The target, a DUF4304 domain-containing protein from Plastoroseomonas hellenica, presents a surface of strands bordered by helices and loops. On this patch, tryptophans and aliphatic side chains lie among acidic residues and arginines, and the binder that covers it is a nanobody. All structures and binding effects described here are computed predictions, not experimental observations.

Target sequence: MSVLDRTIAHGFALRMASLGFARHHHRWNRRKGLRVQAVDLQLSSHNTHLGGRLTVNLGVGLRLRTGGWMRAEDCDGWVRIGLLCPDRQDRWYGYDPRDADSVAAALAAALGDIEAHALPWLDSWRAVDTGSAIPRLLLRLVGLRSRKPITDGFRHRR

Starting nanobody: EVQLVESGGGLVQAGGSLRLSCAASGSTVSGASVGWYRQAPGKQRVVVASIFNRGLIYYSNSVKGRFTISRDNAKNTVYLQMNSLKPEDTAVYYCWLQHPGRDAYWGQGTQVTVSS

Backbone model:
Amino acid sequence: MSVLDRTIAHGFALRMASLGFARHHHRWNRRKGLRVQAVDLQLSSHNTHLGGRLTVNLGVGLRLRTGGWMRAEDCDGWVRIGLLCPDRQDRWYGYDPRDADSVAAALAAALGDIEAHALPWLDSWRAVDTGSAIPRLLLRLVGLRSRKPITDGFRHRR
Amino acid sequence: EVQLVESGGGLVQAGGSLRLSCAASGSTVSGASVGWYRQAPGKQRVVVASIFNRGLIYYSNSVKGRFTISRDNAKNTVYLQMNSLKPEDTAVYYCWLQHPGRDAYWGQGTQVTVSS
Repeated sequence: MSVLDRTIAHGFALRMASLGFARHHHRWNRRKGLRVQAVDLQLSSHNTHLGGRLTVNLGVGLRLRTGGWMRAEDCDGWVRIGLLCPDRQDRWYGYDPRDADSVAAALAAALGDIEAHALPWLDSWRAVDTGSAIPRLLLRLVGLRSRKPITDGFRHRR
Repeated sequence: EVQLVESGGGLVQAGGSLRLSCAASGSTVSGASVGWYRQAPGKQRVVVASIFNRGLIYYSNSVKGRFTISRDNAKNTVYLQMNSLKPEDTAVYYCWLQHPGRDAYWGQGTQVTVSS
């Protein structure tokens, strides 16, 4: 088990569980009514044994897919955490892969941004979006009447 | 190099309409999350409308029912149709684009001014 995996287990994962998320590897899902909320840790493809960084992907999905795990990138809506933070810049949390304190600091920073910025965004969807979502995708089913039609089946552009 | 170029802004009277365009090059709008943010003077940039990577569409409450976001994958362009414009819609409008796992890109913005 890597330093990263042990460090996740000792803090980050406990807090995510207390918020109602279930875990699968570096991915967390929580259900809110008919929606799935996804929070995924993504390691940079450029990480080395001497330096690492990670970021957070957020996803919101409709609950038409029962069972199974939703990855954030496969959700109906995906955004990376930096776009939710006030500076609107991609945000990466750097760490030394061999230094547990460095890893813990990166995870704590990510968790702080998740709680301050990601959770409000994930929770905001139900208020405005059912009417505008396209079940559209397959959805629609639901018109645009419900919205601009996507049919024609999708009248996607006229 | 990814570039996003907004156009279609301008001065319009309240109740009028404008259509913003965001032409992308160096990346595709298909499969990305794309959308529009706006920034009024002295305020933070806030979301207006988004089309997420798999097609879910979001509108802020302040524009829902009046604005329509769309995209044309063949022209690699995102649009924002703005109807029933109000003075409160006055802002610089920015296009953004991000593929899962990639960096976010922003346009330089286009000014929309709605006079009463």

Residues are numbered sequentially along each chain, not by an antibody scheme. Each mutant is made from, and compared with, the current lead, initially the starting nanobody.

## Mutant 1: Y58F

Y58F, in CDR2, is predicted to bind worse. It removes a hydroxyl group, but neither the mutant nor the starting nanobody can be placed reliably on the target, so contacts offer no explanation.

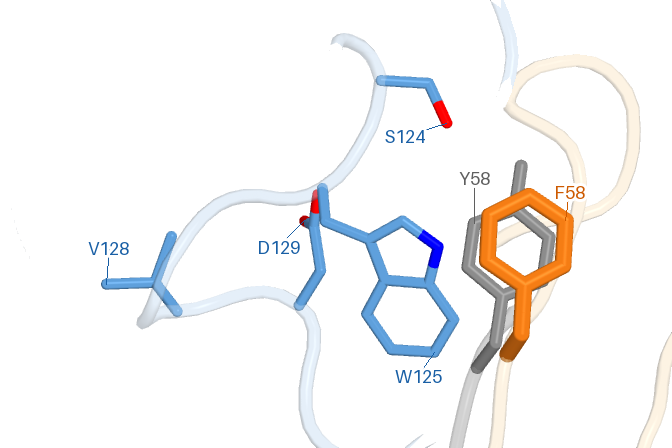
Y58F near target S124, W125 and D129, with the old side chain gray, the new one orange and target residues blue. These views use one predicted model apiece and draw its polar contacts as dashes; only those that persist from model to model count as bonds in the text.

## Mutant 2: F52L+Y58F

The CDR2 pair F52L+Y58F is expected to hurt. An aromatic ring is lost at position 52 along with the hydroxyl at 58. The binding geometry is again uncertain, leaving the cause unknown.

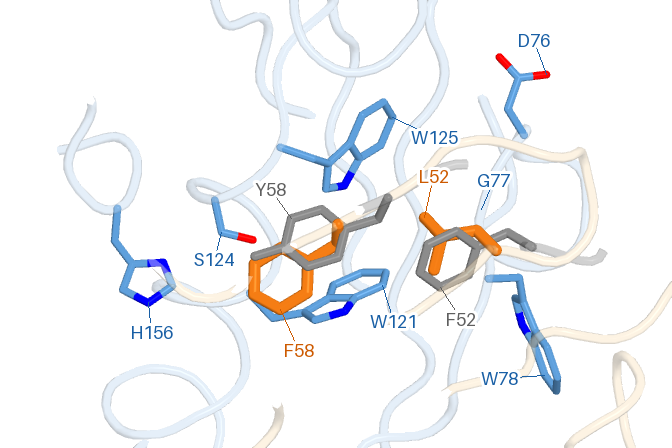
F52L+Y58F with target G77, W78, W121 and W125.

## Mutant 3: N53G

With N53G in CDR2, the nanobody is predicted to bind far better, and this mutant becomes the current lead. A well-defined complex now emerges, in which G53 just grazes target D76, G77 and W78. Glycine adds little contact itself, so its small size or backbone freedom probably lets the loop settle against this strand.

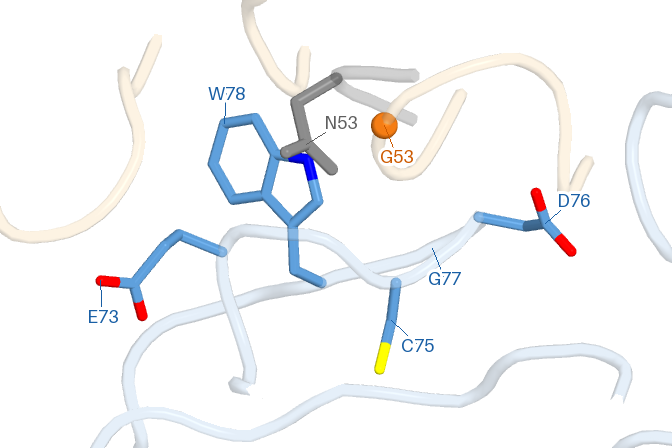
N53G beside target D76, G77 and W78.

## Mutant 4: L56Y

L56Y, in CDR2, is predicted to be harmless but brings no clear gain, so leucine stays. L56 rests against target D76, G77, W125, D129 and T130. Tyrosine instead lies against target V60, W121 and W125 and hydrogen-bonds to the W121 backbone, while binder F52 loses its contact with W125. The gains and losses appear to cancel.

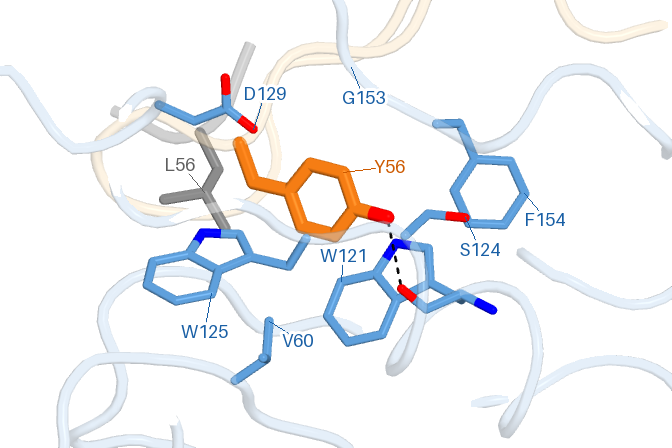
L56Y with target V60, W121, W125 and D129.

## Mutant 5: G53Y

G53Y is predicted to be severely damaging. With glycine, this position lies next to target D76, G77 and W78; with tyrosine, the nanobody no longer has a dependable placement. Both asparagine and tyrosine fare much worse than glycine, suggesting there is little room for a side chain.

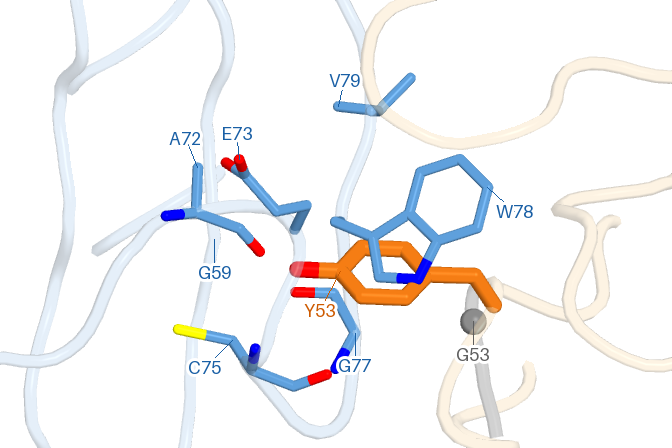
G53Y laid onto the earlier design's pose, near target E73, G77 and W78.

## Mutant 6: D103W

The CDR3 replacement D103W is far inferior by the score. D103 forms a salt bridge with target R80 and a hydrogen bond with target W92, although it also sits against the like-charged target D90. Tryptophan only brushes these residues, and binder Q98 loses its hydrogen bond to the R80 backbone. The aspartate's polar bonds seem to outweigh any repulsion.

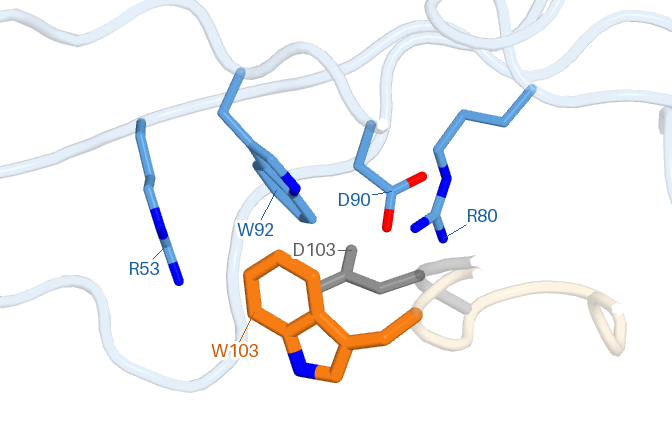
D103W among target R80, D90 and W92.

## Mutant 7: P100I

P100I, in CDR3, is predicted to be tolerated, with essentially no change, and is not carried forward. Proline lies against target E73 and W78. Isoleucine keeps both contacts and also reaches target N57 and A72. Either nonpolar side chain apparently serves, and the extra reach adds no evident benefit.

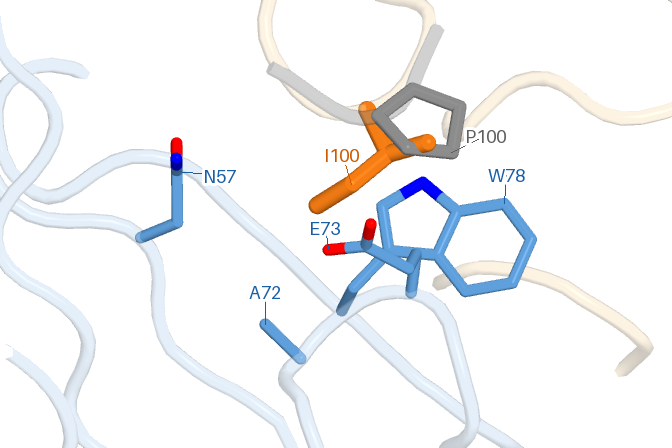
P100I with target N57, A72, E73 and W78.

## Mutant 8: R54F

In CDR2, R54F is expected to hurt greatly. Arginine holds target D76 through a backbone-to-backbone hydrogen bond and a salt bridge. Phenylalanine keeps the backbone bond and meets target S132, but cannot pair with the carboxylate, which is the likely cost.

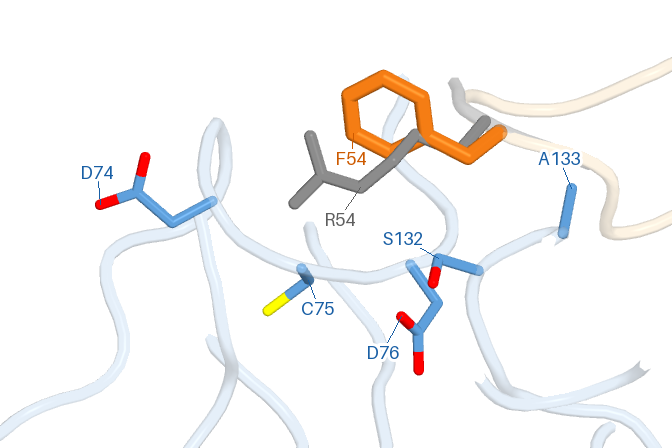
R54F near target D76 and S132.

## Mutant 9: G101N

G101N, in CDR3, is predicted to be helpful and joins N53G in the current lead. Glycine bonds to target Q42 and R80 through its backbone. Asparagine preserves those hydrogen bonds, adds others to target N57 and E73, and nestles against E73. Elsewhere, binder Q98 gains packing against target R80, while binder R102 loses its backbone bond to it. The amide, both a donor and an acceptor, plausibly suits this polar patch.

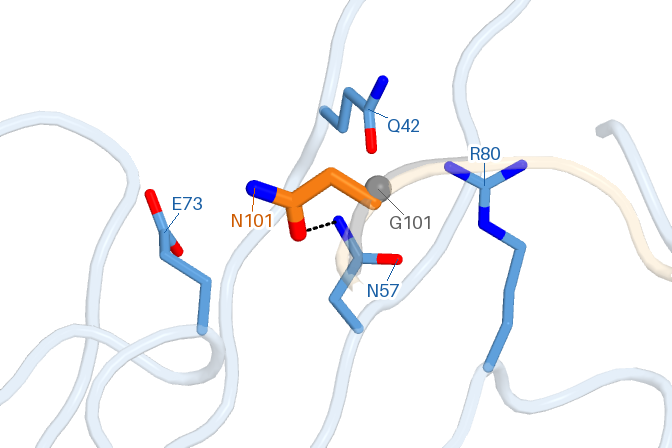
G101N among target Q42, N57, E73 and R80.

## Mutant 10: H99Y

The CDR3 mutant H99Y is predicted to bind far worse. Histidine makes only glancing contact with target W78, yet with tyrosine the complex becomes uncertain. So slight a contact does not explain the result; the larger ring may disturb the loop's shape.

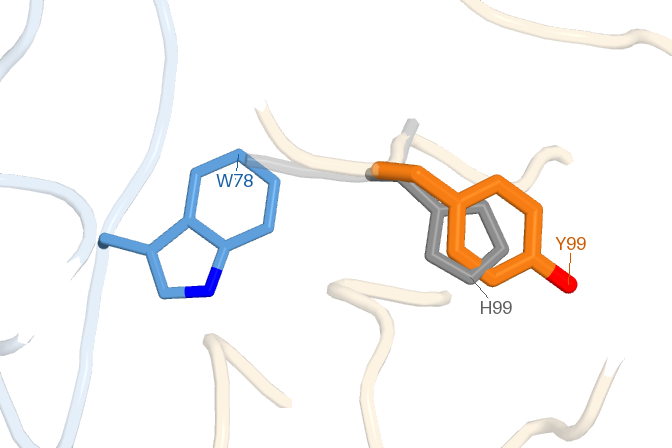
H99Y beside target W78.

## Mutant 11: Y58Q+A104F

Y58Q+A104F, spanning CDR2 and CDR3, is predicted to be harmful. Y58 lies against target T151, D152 and F154, whereas glutamine hydrogen-bonds to target S124 and contacts W125. At position 104, phenylalanine keeps alanine's contact with target L83 but trades a backbone hydrogen bond to target D90 for packing.

The changes spread: binder S33 and Y37 lose hydrogen bonds to target W78 and L83, respectively, while binder F52, N101 and R102 gain contacts. Neither replacement can be blamed alone.

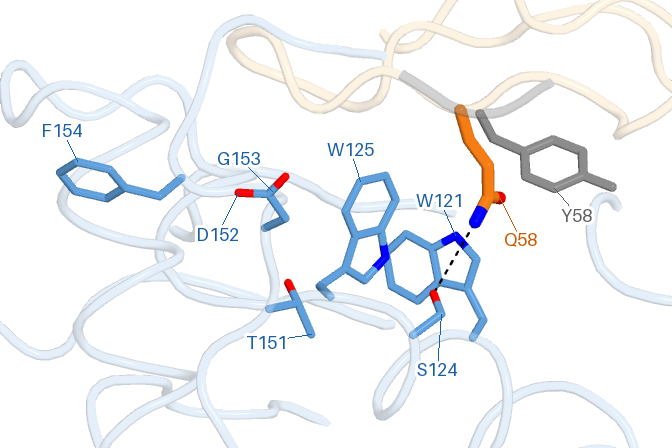
Y58Q with target S124, W125, T151, D152 and F154.

## Mutant 12: F52Y+Y58S

Together, F52Y+Y58S are predicted to be advantageous, and both enter the current lead. Y52 retains phenylalanine's contacts with target V79, W121 and W125 but not F154. At position 58, serine gives up target T151, D152 and F154 and rests on W125. CDR2 may fit the tryptophan patch more comfortably this way, although the two contributions cannot be separated.

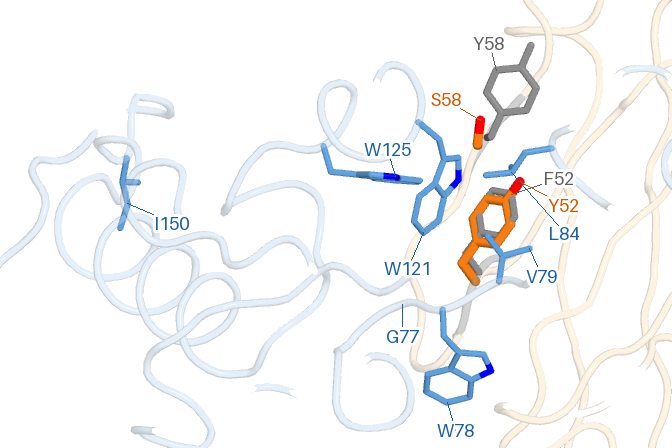
F52Y+Y58S with target V79, W121 and W125.

## Mutant 13: R54A

By the score, R54A is inferior to the current lead. Alanine still touches target D76 and keeps the backbone hydrogen bond, but the salt bridge disappears. A small and a large uncharged replacement both fall short here, which points to arginine's charge as the useful feature.

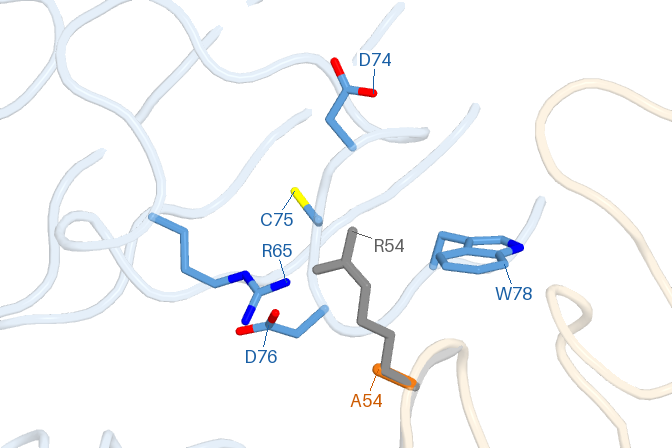
R54A near target D74, C75 and D76.

## Mutant 14: Y52M+D103Y

Y52M+D103Y is expected to hurt badly. It removes both the ring that meets target V79, W121 and W125 and the carboxylate that engages target R80 and W92. The mutant cannot be positioned reliably, so its contacts are unknown. The result echoes D103W, but methionine may share the responsibility.

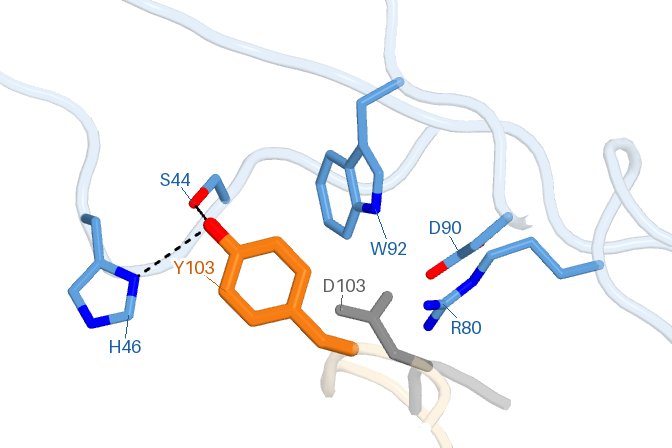
D103Y with target R80, D90 and W92.

## Mutant 15: R102H

With R102H in CDR3, binding is predicted to be about the same, and arginine is retained. In the current lead, the R102 backbone again hydrogen-bonds to target R80. Histidine only skims that residue, and binder L56 loses contact with target G77. Neither interaction seems essential.

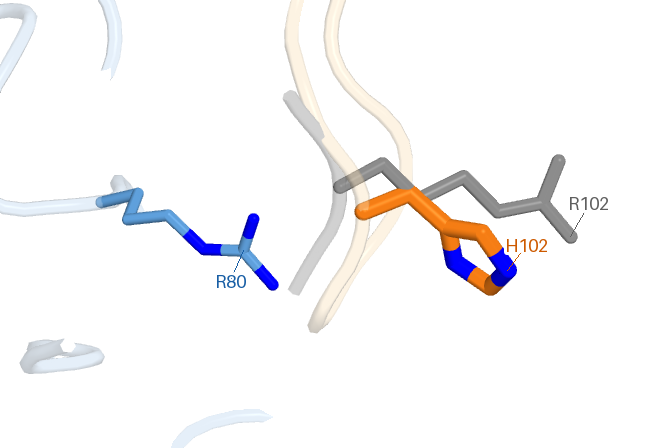
R102H beside target R80.

## What this target wants from a binder

The best design overall is mutant 12, which carries F52Y+N53G+Y58S+G101N. It has a confidently modelled interface and is predicted to bind far better than the starting nanobody.

Final sequence: EVQLVESGGGLVQAGGSLRLSCAASGSTVSGASVGWYRQAPGKQRVVVASIYGRGLISYSNSVKGRFTISRDNAKNTVYLQMNSLKPEDTAVYYCWLQHPNRDAYWGQGTQVTVSS

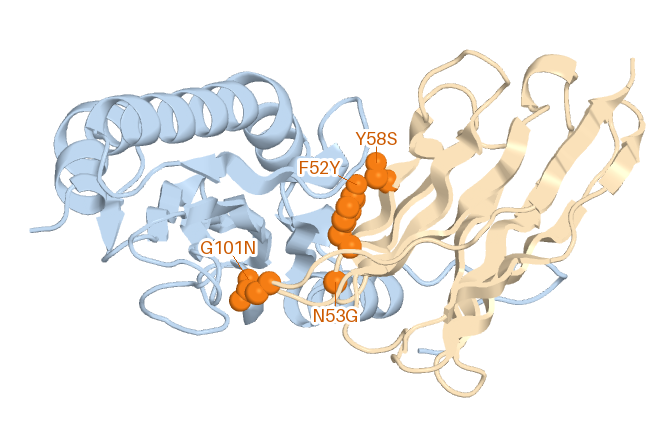
The final complex, with the target pale blue, the binder pale orange and side chains that differ from the start as orange spheres.

In CDR2, the predictions favor glycine at 53, beside the target's D76–W78 strand, and a positively charged arginine at 54 to pair with target D76. They also favor an aromatic residue at 52 against target V79, W121 and W125, best as tyrosine combined with serine at 58.

In CDR3, they favor an amide at 101 for target N57 and E73, a carboxylate at 103 for target R80 and W92, and keeping histidine at 99. Other modelled contacts, untested by replacement, complete the interface: binder S33 bonds to target W78, binder Q98 to target R80 and D90, and binder R45, V47, W96 and W106 together cover target L83 and R88.

Binder positions 56, 100 and 102 accept the replacements tried without clear gain. The predictions argue against bulk at 53, tyrosine at 99, and exchanging the charged side chains at 54 or 103 for uncharged ones, particularly aromatic rings.